Substitutions in a minibinder against an archaeal GYD domain-containing protein

The target was a GYD domain-containing protein from Archaea.

Target sequence: MIFITLARFRTKPTREIVAKTQKLFEEAVKEGSKVLGVYWTLGRYDVVIVSECPDEKTHMKVALRFSDMVSTESLLAIPAEEAVKLIE

Starting binder: SEEEEEKAEARLKASRKLTEEFLDELDEDEEIDPDDFAFFLYSLQMIMASGNTGLSVAELRRQHRAAMRQ

Predicted structure:
């Protein structure tokens, strides 16, 4: 399942968020999740992350762990070519 | 496969090394410049996507600062 995460820091990052991010990276590798892209953005959001996770609970776990330091909005997505197959 | 497991383990080792080097450059209570944190995220993504395990935080930071001066 593909998720697009629109992230905004609530506070300036500190050592704590670095350690949490590294642990998430290790868990993602072990669970078969992939980071497809990371974009530093202008405007309302600070970072946009495109990821592939096994299920929505795996994605939600990540969002909850960062919730006090990072505000996120999550979009469940599929590739356009997959979406076309749904309307056949 | 054993080859895929070796690649995953190499990525884990590289991510730990990158993280340790990044943290070693910070004071215990130091707030992190958002540009430096974005660079940290970029470096982790490169390890996951390409399997590049030879990254040095110090070298990458120098390259990042040089690029920002352009």
């Amino acid at each position: 399942m593909i998720f697009i995460t629109l992230a905004r820091f609530r506070t300036k990052p500190t050592r704590e968020i670095v350690a949490k991010t590294q642990k998430l990276f290790e868990e993602a590798v072990k669970e078969g999740s992939k980071v497809l892209g990371v974009y530093w953005t202008l405007g309302r959001y600070d970072v946009v992350i495109v990821s592939e996770c096994p299920d929505e609970k795996t994605h939600m776990k990540v969002a909850l762990r960062f919730s006090d330091m990072v505000s996120t909005e999550s979009l469940l997505a599929i590739p356009a070519e997959e979406a076309v197959k749904l309307i056949e | 496969s054993e080859e895929e497991e070796e690649k995953a383990e190499a990525r884990l080792k590289a991510s730990r090394k990158l993280t340790e080097e990044f943290l070693d450059e910070l004071d215990e209570d130091e707030e992190i410049d958002p540009d430096d944190f974005a660079f940290f995220l970029y470096s982790l993504q490169m390890i996951m996507a390409s399997g590049n395990t030879g990254l040095s935080v110090a070298e990458l930071r120098r390259q990042h600062r040089a690029a920002m001066r352009q």

None of these binders was made or assayed, so every structure and binding effect is a prediction.

1. The first variant changed binder leucine 12 to valine, isoleucine 32 to valine and proline 34 to tryptophan. On the target, Leu12 had touched Glu26 and Val29, Ile32 had touched Pro13 and Thr14, and Pro34 had touched Trp40. Predicted affinity rose, making this the running best. Both valines kept those contacts, with Val32 adding target Arg15, while Trp34 spread across target Phe9, Lys12, Pro13 and Trp40. Its broad ring plausibly helped, though it was not tried alone.

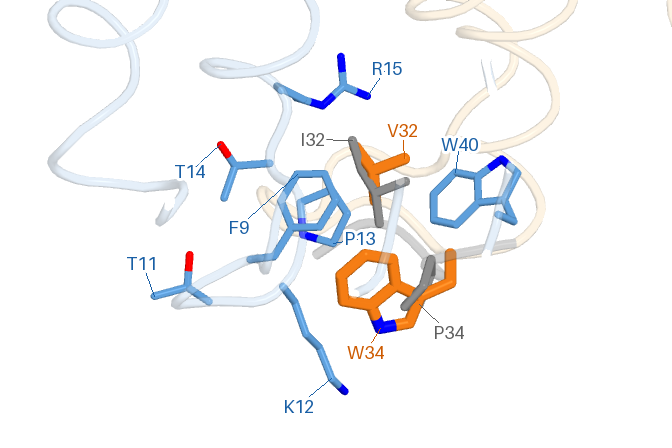
Isoleucine 32 to valine and proline 34 to tryptophan (old gray, new orange) beside target Phe9, Pro13, Arg15 and Trp40 (blue). Only one of the repeated predictions is pictured each time, with dashes for its possible hydrogen bonds; a bond that most other predictions lack is treated as absent in the text.

2. Alanine 8 to leucine and valine 12 to leucine, both near target Val29, accompanied tryptophan 34 to proline beside target Trp40 and phenylalanine 40 to tyrosine against target Val18 and Thr21. Predicted affinity held about level, and the running best stayed. Pro34 lost target Phe9 and Lys12, while Leu8 settled against target Val29, so gains may have offset losses.

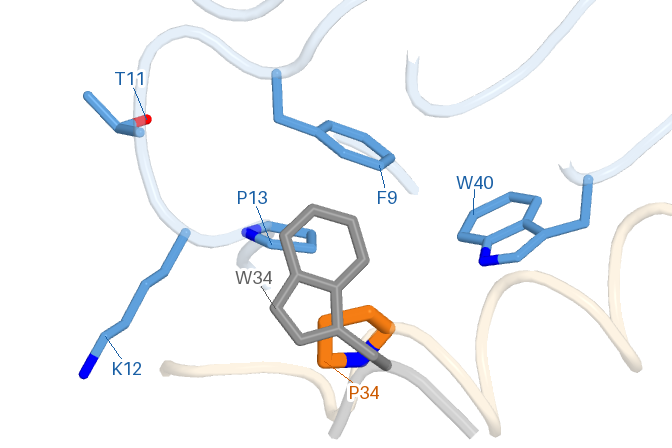
Tryptophan 34 to proline beside target Phe9, Lys12, Pro13 and Trp40.

3. Aspartate 27 to glutamate altered a loop residue grazing target Arg15, and leucine 44 to serine replaced one resting on target Phe25. Predicted affinity fell. No reliable complex emerged, but a small polar serine probably covers an aromatic ring poorly.

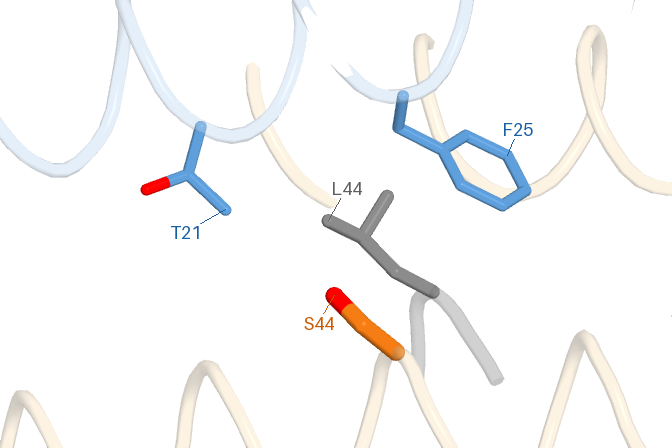
Leucine 44 to serine near target Thr21 and Phe25.

4. This variant combined alanine 8 to isoleucine, aspartate 29 to glycine, phenylalanine 37 to methionine and glutamine 45 to glutamate. Their respective target partners had been Val29 (faintly), Arg15, the hydrophobic patch around Phe9, and Gly37 with Val38. Predicted affinity rose, and all four were carried forward. Ile8 lay against target Val29, Glu45 hydrogen-bonded to the backbone of target Val38, and Met37 retained target Phe9, Pro13 and Trp40. The added contacts or methionine's flexibility could each have contributed.

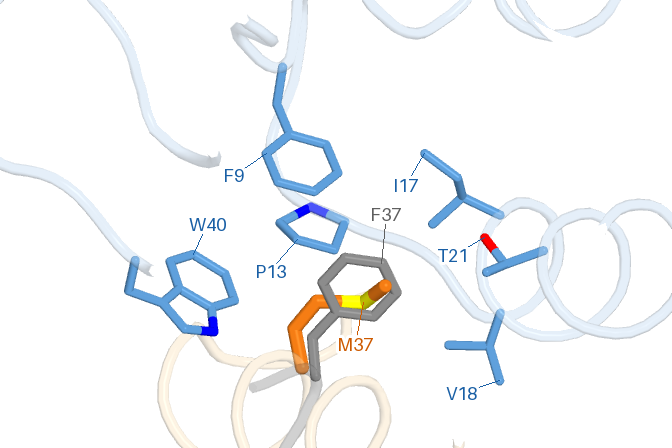
Phenylalanine 37 to methionine among target Phe9, Pro13, Val18 and Trp40.

5. Arginine 16 to serine and glutamate 45 to tryptophan replaced residues that formed a salt bridge with target Glu26 and a hydrogen bond with target Val38. The result was a fall in predicted affinity. Trp45 bonded to the backbone of target Val35 instead, and Ser16 only brushed target Gln22. The new contacts apparently did not repay the lost polar ones.

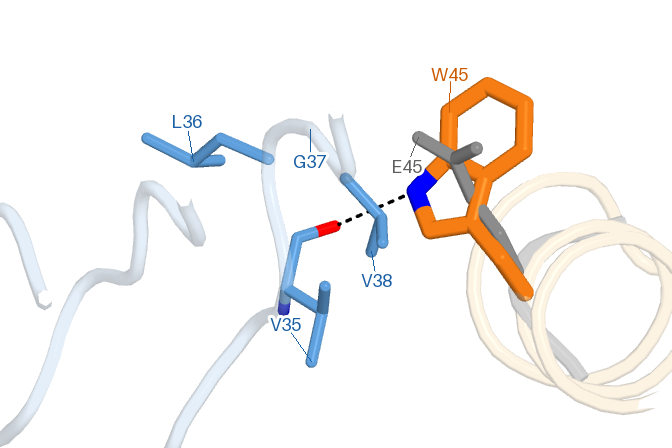
Glutamate 45 to tryptophan along target Val35 through Val38.

6. Glutamate 30 to leucine came with leucine 41 to arginine. Glu30 had shared a backbone hydrogen bond with target Arg15, and Leu41 had sat against target Val38, Trp40 and Val47. Predicted affinity fell sharply. The binder could not be placed reliably, perhaps because arginine would bury a charge among hydrophobic side chains.

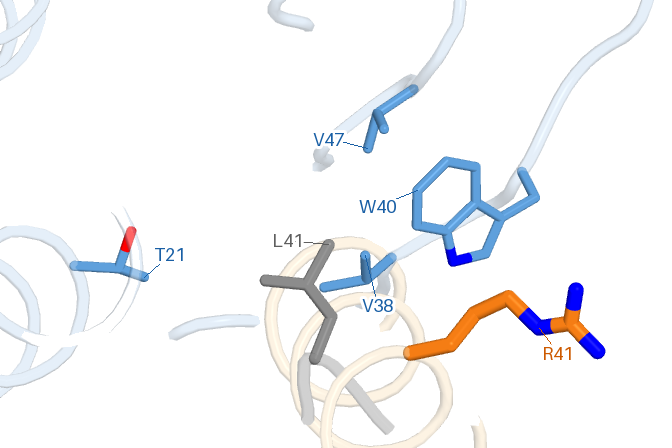
Leucine 41 to arginine, overlaid on the earlier pose, near target Val38, Trp40 and Val47.

7. The substitutions were arginine 16 to lysine, valine 32 to aspartate, glutamate 45 to isoleucine and leucine 60 to isoleucine. The first three sites had engaged target Glu26, the Pro13 loop and Val38, while Leu60 had no consistent partner. Predicted affinity fell. The binder shifted, Lys16 made no salt bridge, and Asp32 lost the backbone bond to target Pro13. Those losses likely outweighed Ile45's new contacts with target Val35 and Ile49.

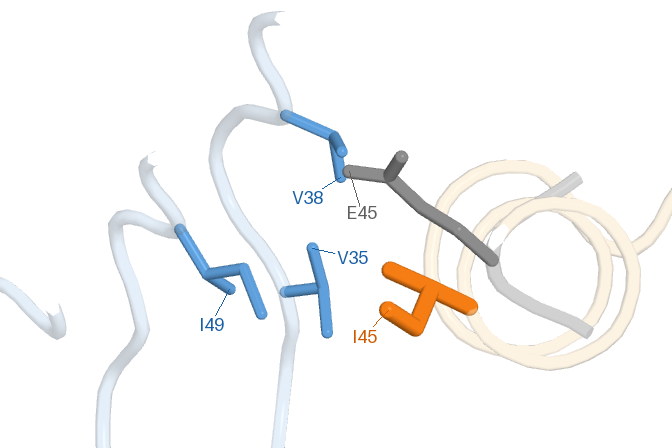
Glutamate 45 to isoleucine near target Val35, Val38 and Ile49, with the old binder overlaid on the new pose.

8. Glutamate 30 to lysine and valine 32 to glutamate altered residues backbone-bonded to target Arg15 and Pro13, while leucine 41 to histidine altered the contact with target Val38, Trp40 and Val47. A large fall in predicted affinity followed. There was no dependable model of the complex, though polar groups at 32 and 41 probably suit these nonpolar contacts poorly.

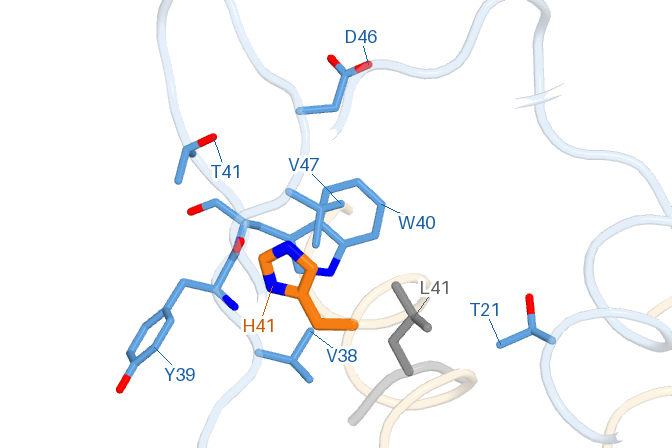
Leucine 41 to histidine, overlaid on the earlier pose, near target Val38, Trp40 and Val47.

9. Aspartate 33 to serine changed a residue without a lasting target contact, and leucine 41 to phenylalanine changed the one facing target Val38, Trp40 and Val47. Predicted affinity rose greatly, giving a new running best. Phe41 kept those partners and also reached target Phe9 and Thr21, although binder Glu45 lost its hydrogen bond. Ser33 stayed off the interface, so better filling of the hydrophobic pocket is the likelier explanation, though the substitutions were not separated.

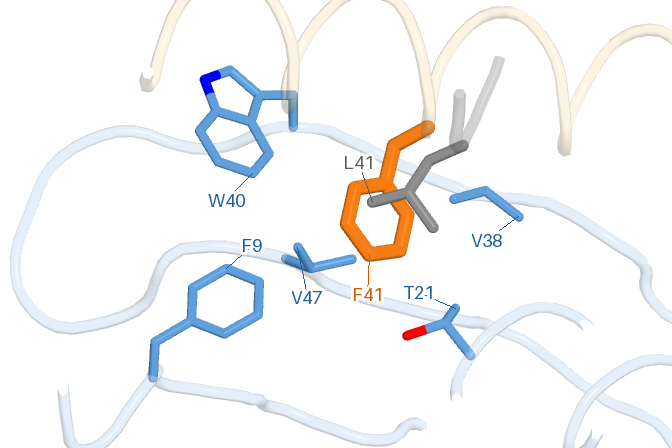
Leucine 41 to phenylalanine among target Phe9, Thr21, Val38, Trp40 and Val47.

10. Glutamate 30 to aspartate, methionine 37 to phenylalanine and leucine 44 to methionine affected contacts with target Arg15, the Phe9 patch and Phe25, respectively. Predicted affinity fell steeply. The new residues added target Thr14, Ile17 and Gln22, but binder Phe41 lost target Phe9 and Val47. A second ring one helical turn away may have crowded it.

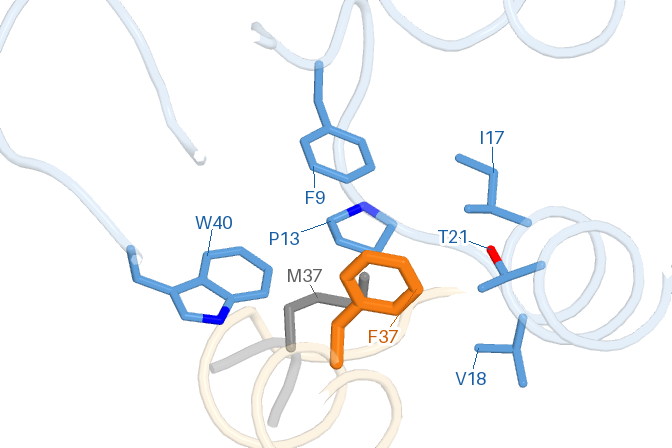
Methionine 37 to phenylalanine near target Phe9, Ile17 and Trp40.

11. Valine 12 to methionine was paired with phenylalanine 40 to isoleucine. Val12 had touched target Glu26 and Lys30, and Phe40 had covered target Val18 and Thr21. Predicted affinity fell far below that of the running best. Met12 added target Val29, but Ile40 lost target Thr21, and the binder loop lost backbone bonds to target Pro13 and Arg15. The ring at 40 may help position that loop.

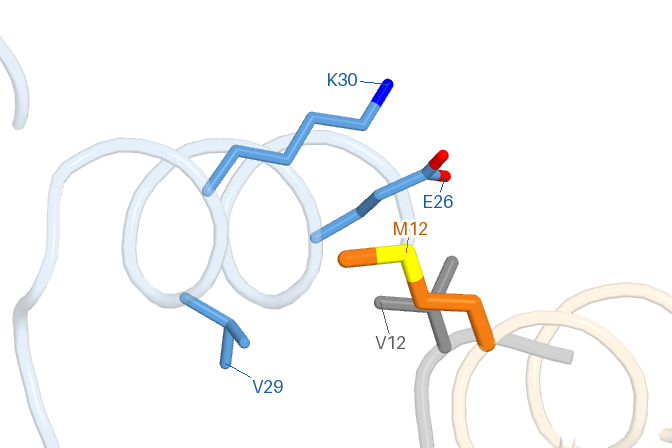
Valine 12 to methionine beside target Glu26, Val29 and Lys30.

12. Phenylalanine 22 to isoleucine and leucine 23 to isoleucine, both on target Val18, joined glutamate 30 to leucine at target Arg15 and phenylalanine 41 to leucine in the pocket. Together they brought a large fall in predicted affinity. Both isoleucines lost target Val18, Leu30 lost its backbone bond, and Leu41 reached only target Trp40 and Val47. Several anchors seem to have loosened at once.

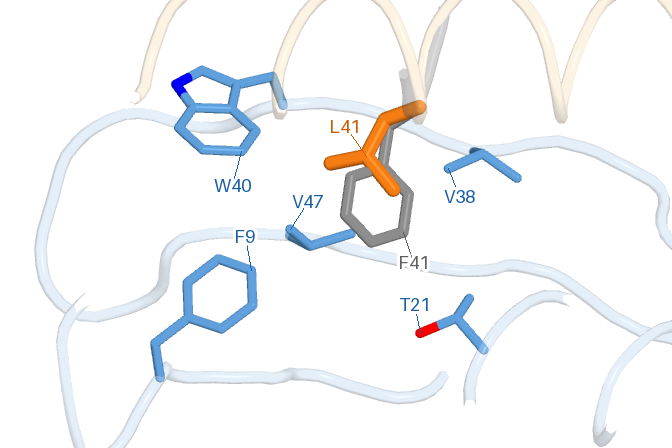
Phenylalanine 41 to leucine among target Phe9, Thr21, Val38, Trp40 and Val47.

13. This variant carried phenylalanine 22 to isoleucine, alanine 38 to valine, methionine 48 to phenylalanine and alanine 49 to tyrosine. The old residues had touched target Val18, Trp40, the Phe25 region and Val35, respectively. Predicted affinity fell heavily. Tyr49 gained broad contacts and a hydrogen bond to the backbone of target Val35, but Ile22 disengaged, and binder Leu26 and Asp27 lost target Arg15. The added bulk may have unseated the binder.

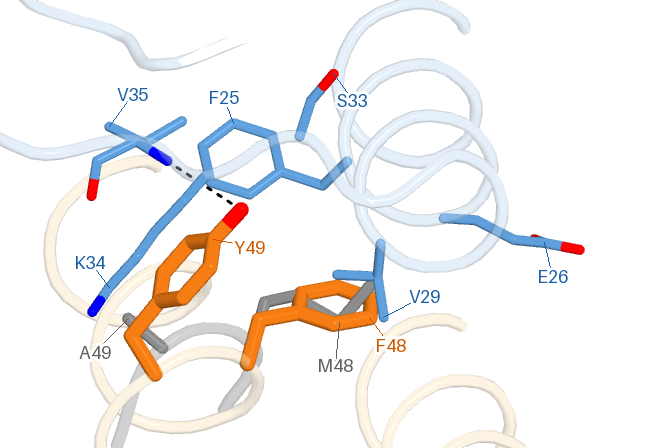
Alanine 49 to tyrosine and methionine 48 to phenylalanine near target Phe25, Val29 and Val35, with the old binder overlaid on the new pose.

14. Glutamate 30 to aspartate and methionine 37 to phenylalanine, at target Arg15 and the Phe9 patch, were tried with binder Leu44 intact. Predicted affinity again fell sharply. Asp30 kept its backbone bond, yet binder Phe41 lost target Phe9 and Val47 as in variant 10, so that loss did not require Met44.

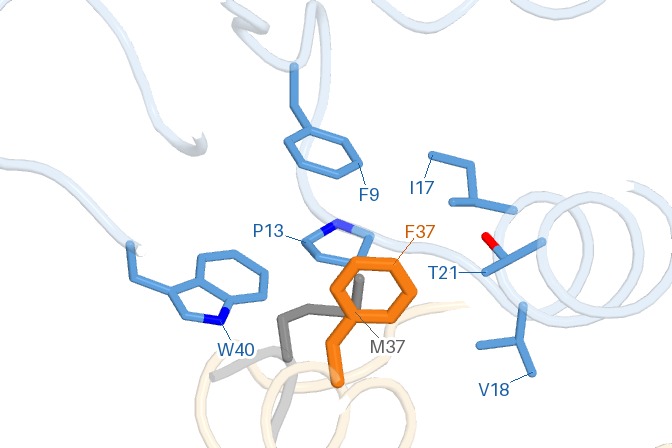
Methionine 37 to phenylalanine beside target Phe9, Pro13 and Val18.

15. Methionine 37 to phenylalanine and leucine 44 to methionine, at the target's Phe9 patch and Phe25, were tried with binder Glu30 intact. The fall in predicted affinity was large. Binder Phe41 once more lost target Phe9. Phe37 was the only substitution common to variants 10, 14 and 15, making it the probable cause, although it was never tried alone.

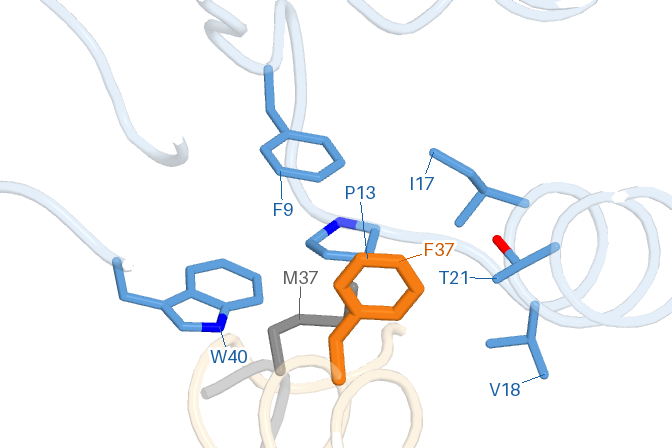
Methionine 37 to phenylalanine among target Phe9, Ile17, Thr21 and Trp40.

16. Leucine 23 to tryptophan and leucine 26 to tyrosine, both against target Arg15, came with methionine 37 to glutamine on the target's Phe9 patch and methionine 48 to histidine on target Phe25, Val29 and Val35. Predicted affinity fell steeply. Without a trustworthy pose the cause was unclear, but crowding near the loop and polar groups on hydrophobic surfaces were both plausible.

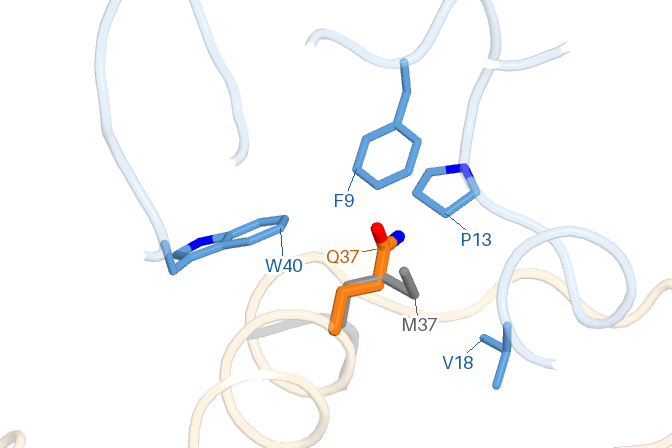
Methionine 37 to glutamine, overlaid on the earlier pose, near target Phe9, Pro13, Val18 and Trp40.

The best design was variant 9, which carried the substitutions of variants 1, 4 and 9 and had far higher predicted affinity than the start.

Final binder: SEEEEEKIEARVKASRKLTEEFLDELDEGEEVSWDDMAFFFYSLEMIMASGNTGLSVAELRRQHRAAMRQ

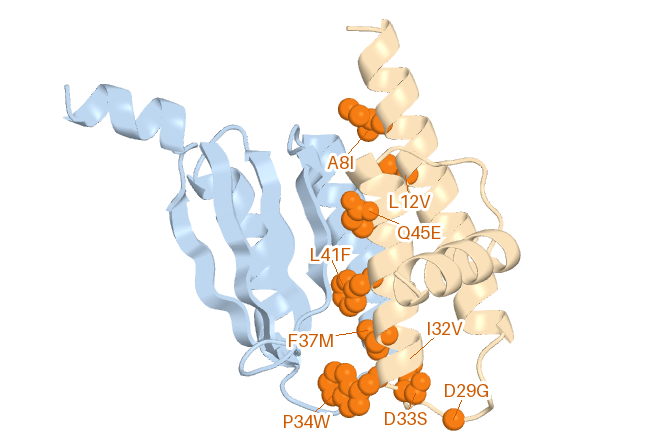
The final complex, with the target pale blue, the binder pale orange and side chains changed from the start as orange spheres.

The predictions favor a closely fitted hydrophobic face on the binder's second helix. That means phenylalanine at 41 in the pocket lined by target Phe9, Thr21, Val38, Trp40 and Val47, flexible methionine beside it at 37, and probably tryptophan at 34. Binder Phe40 covers target Val18 and Thr21, where tyrosine also seems tolerated, while binder Leu44 and Met48 cover target Phe25.

They also favor keeping binder Phe22 and Leu23 on target Val18, binder Arg16 paired with target Glu26, and the backbone bonds from binder Glu30 and Val32 to target Arg15 and Pro13. They disfavor polar or charged residues at 32, 41 and 44, phenylalanine at 37 alongside Phe41, and bulk that adds peripheral contacts at the expense of these anchors. Every variant combined substitutions, so each single-position preference remains an inference.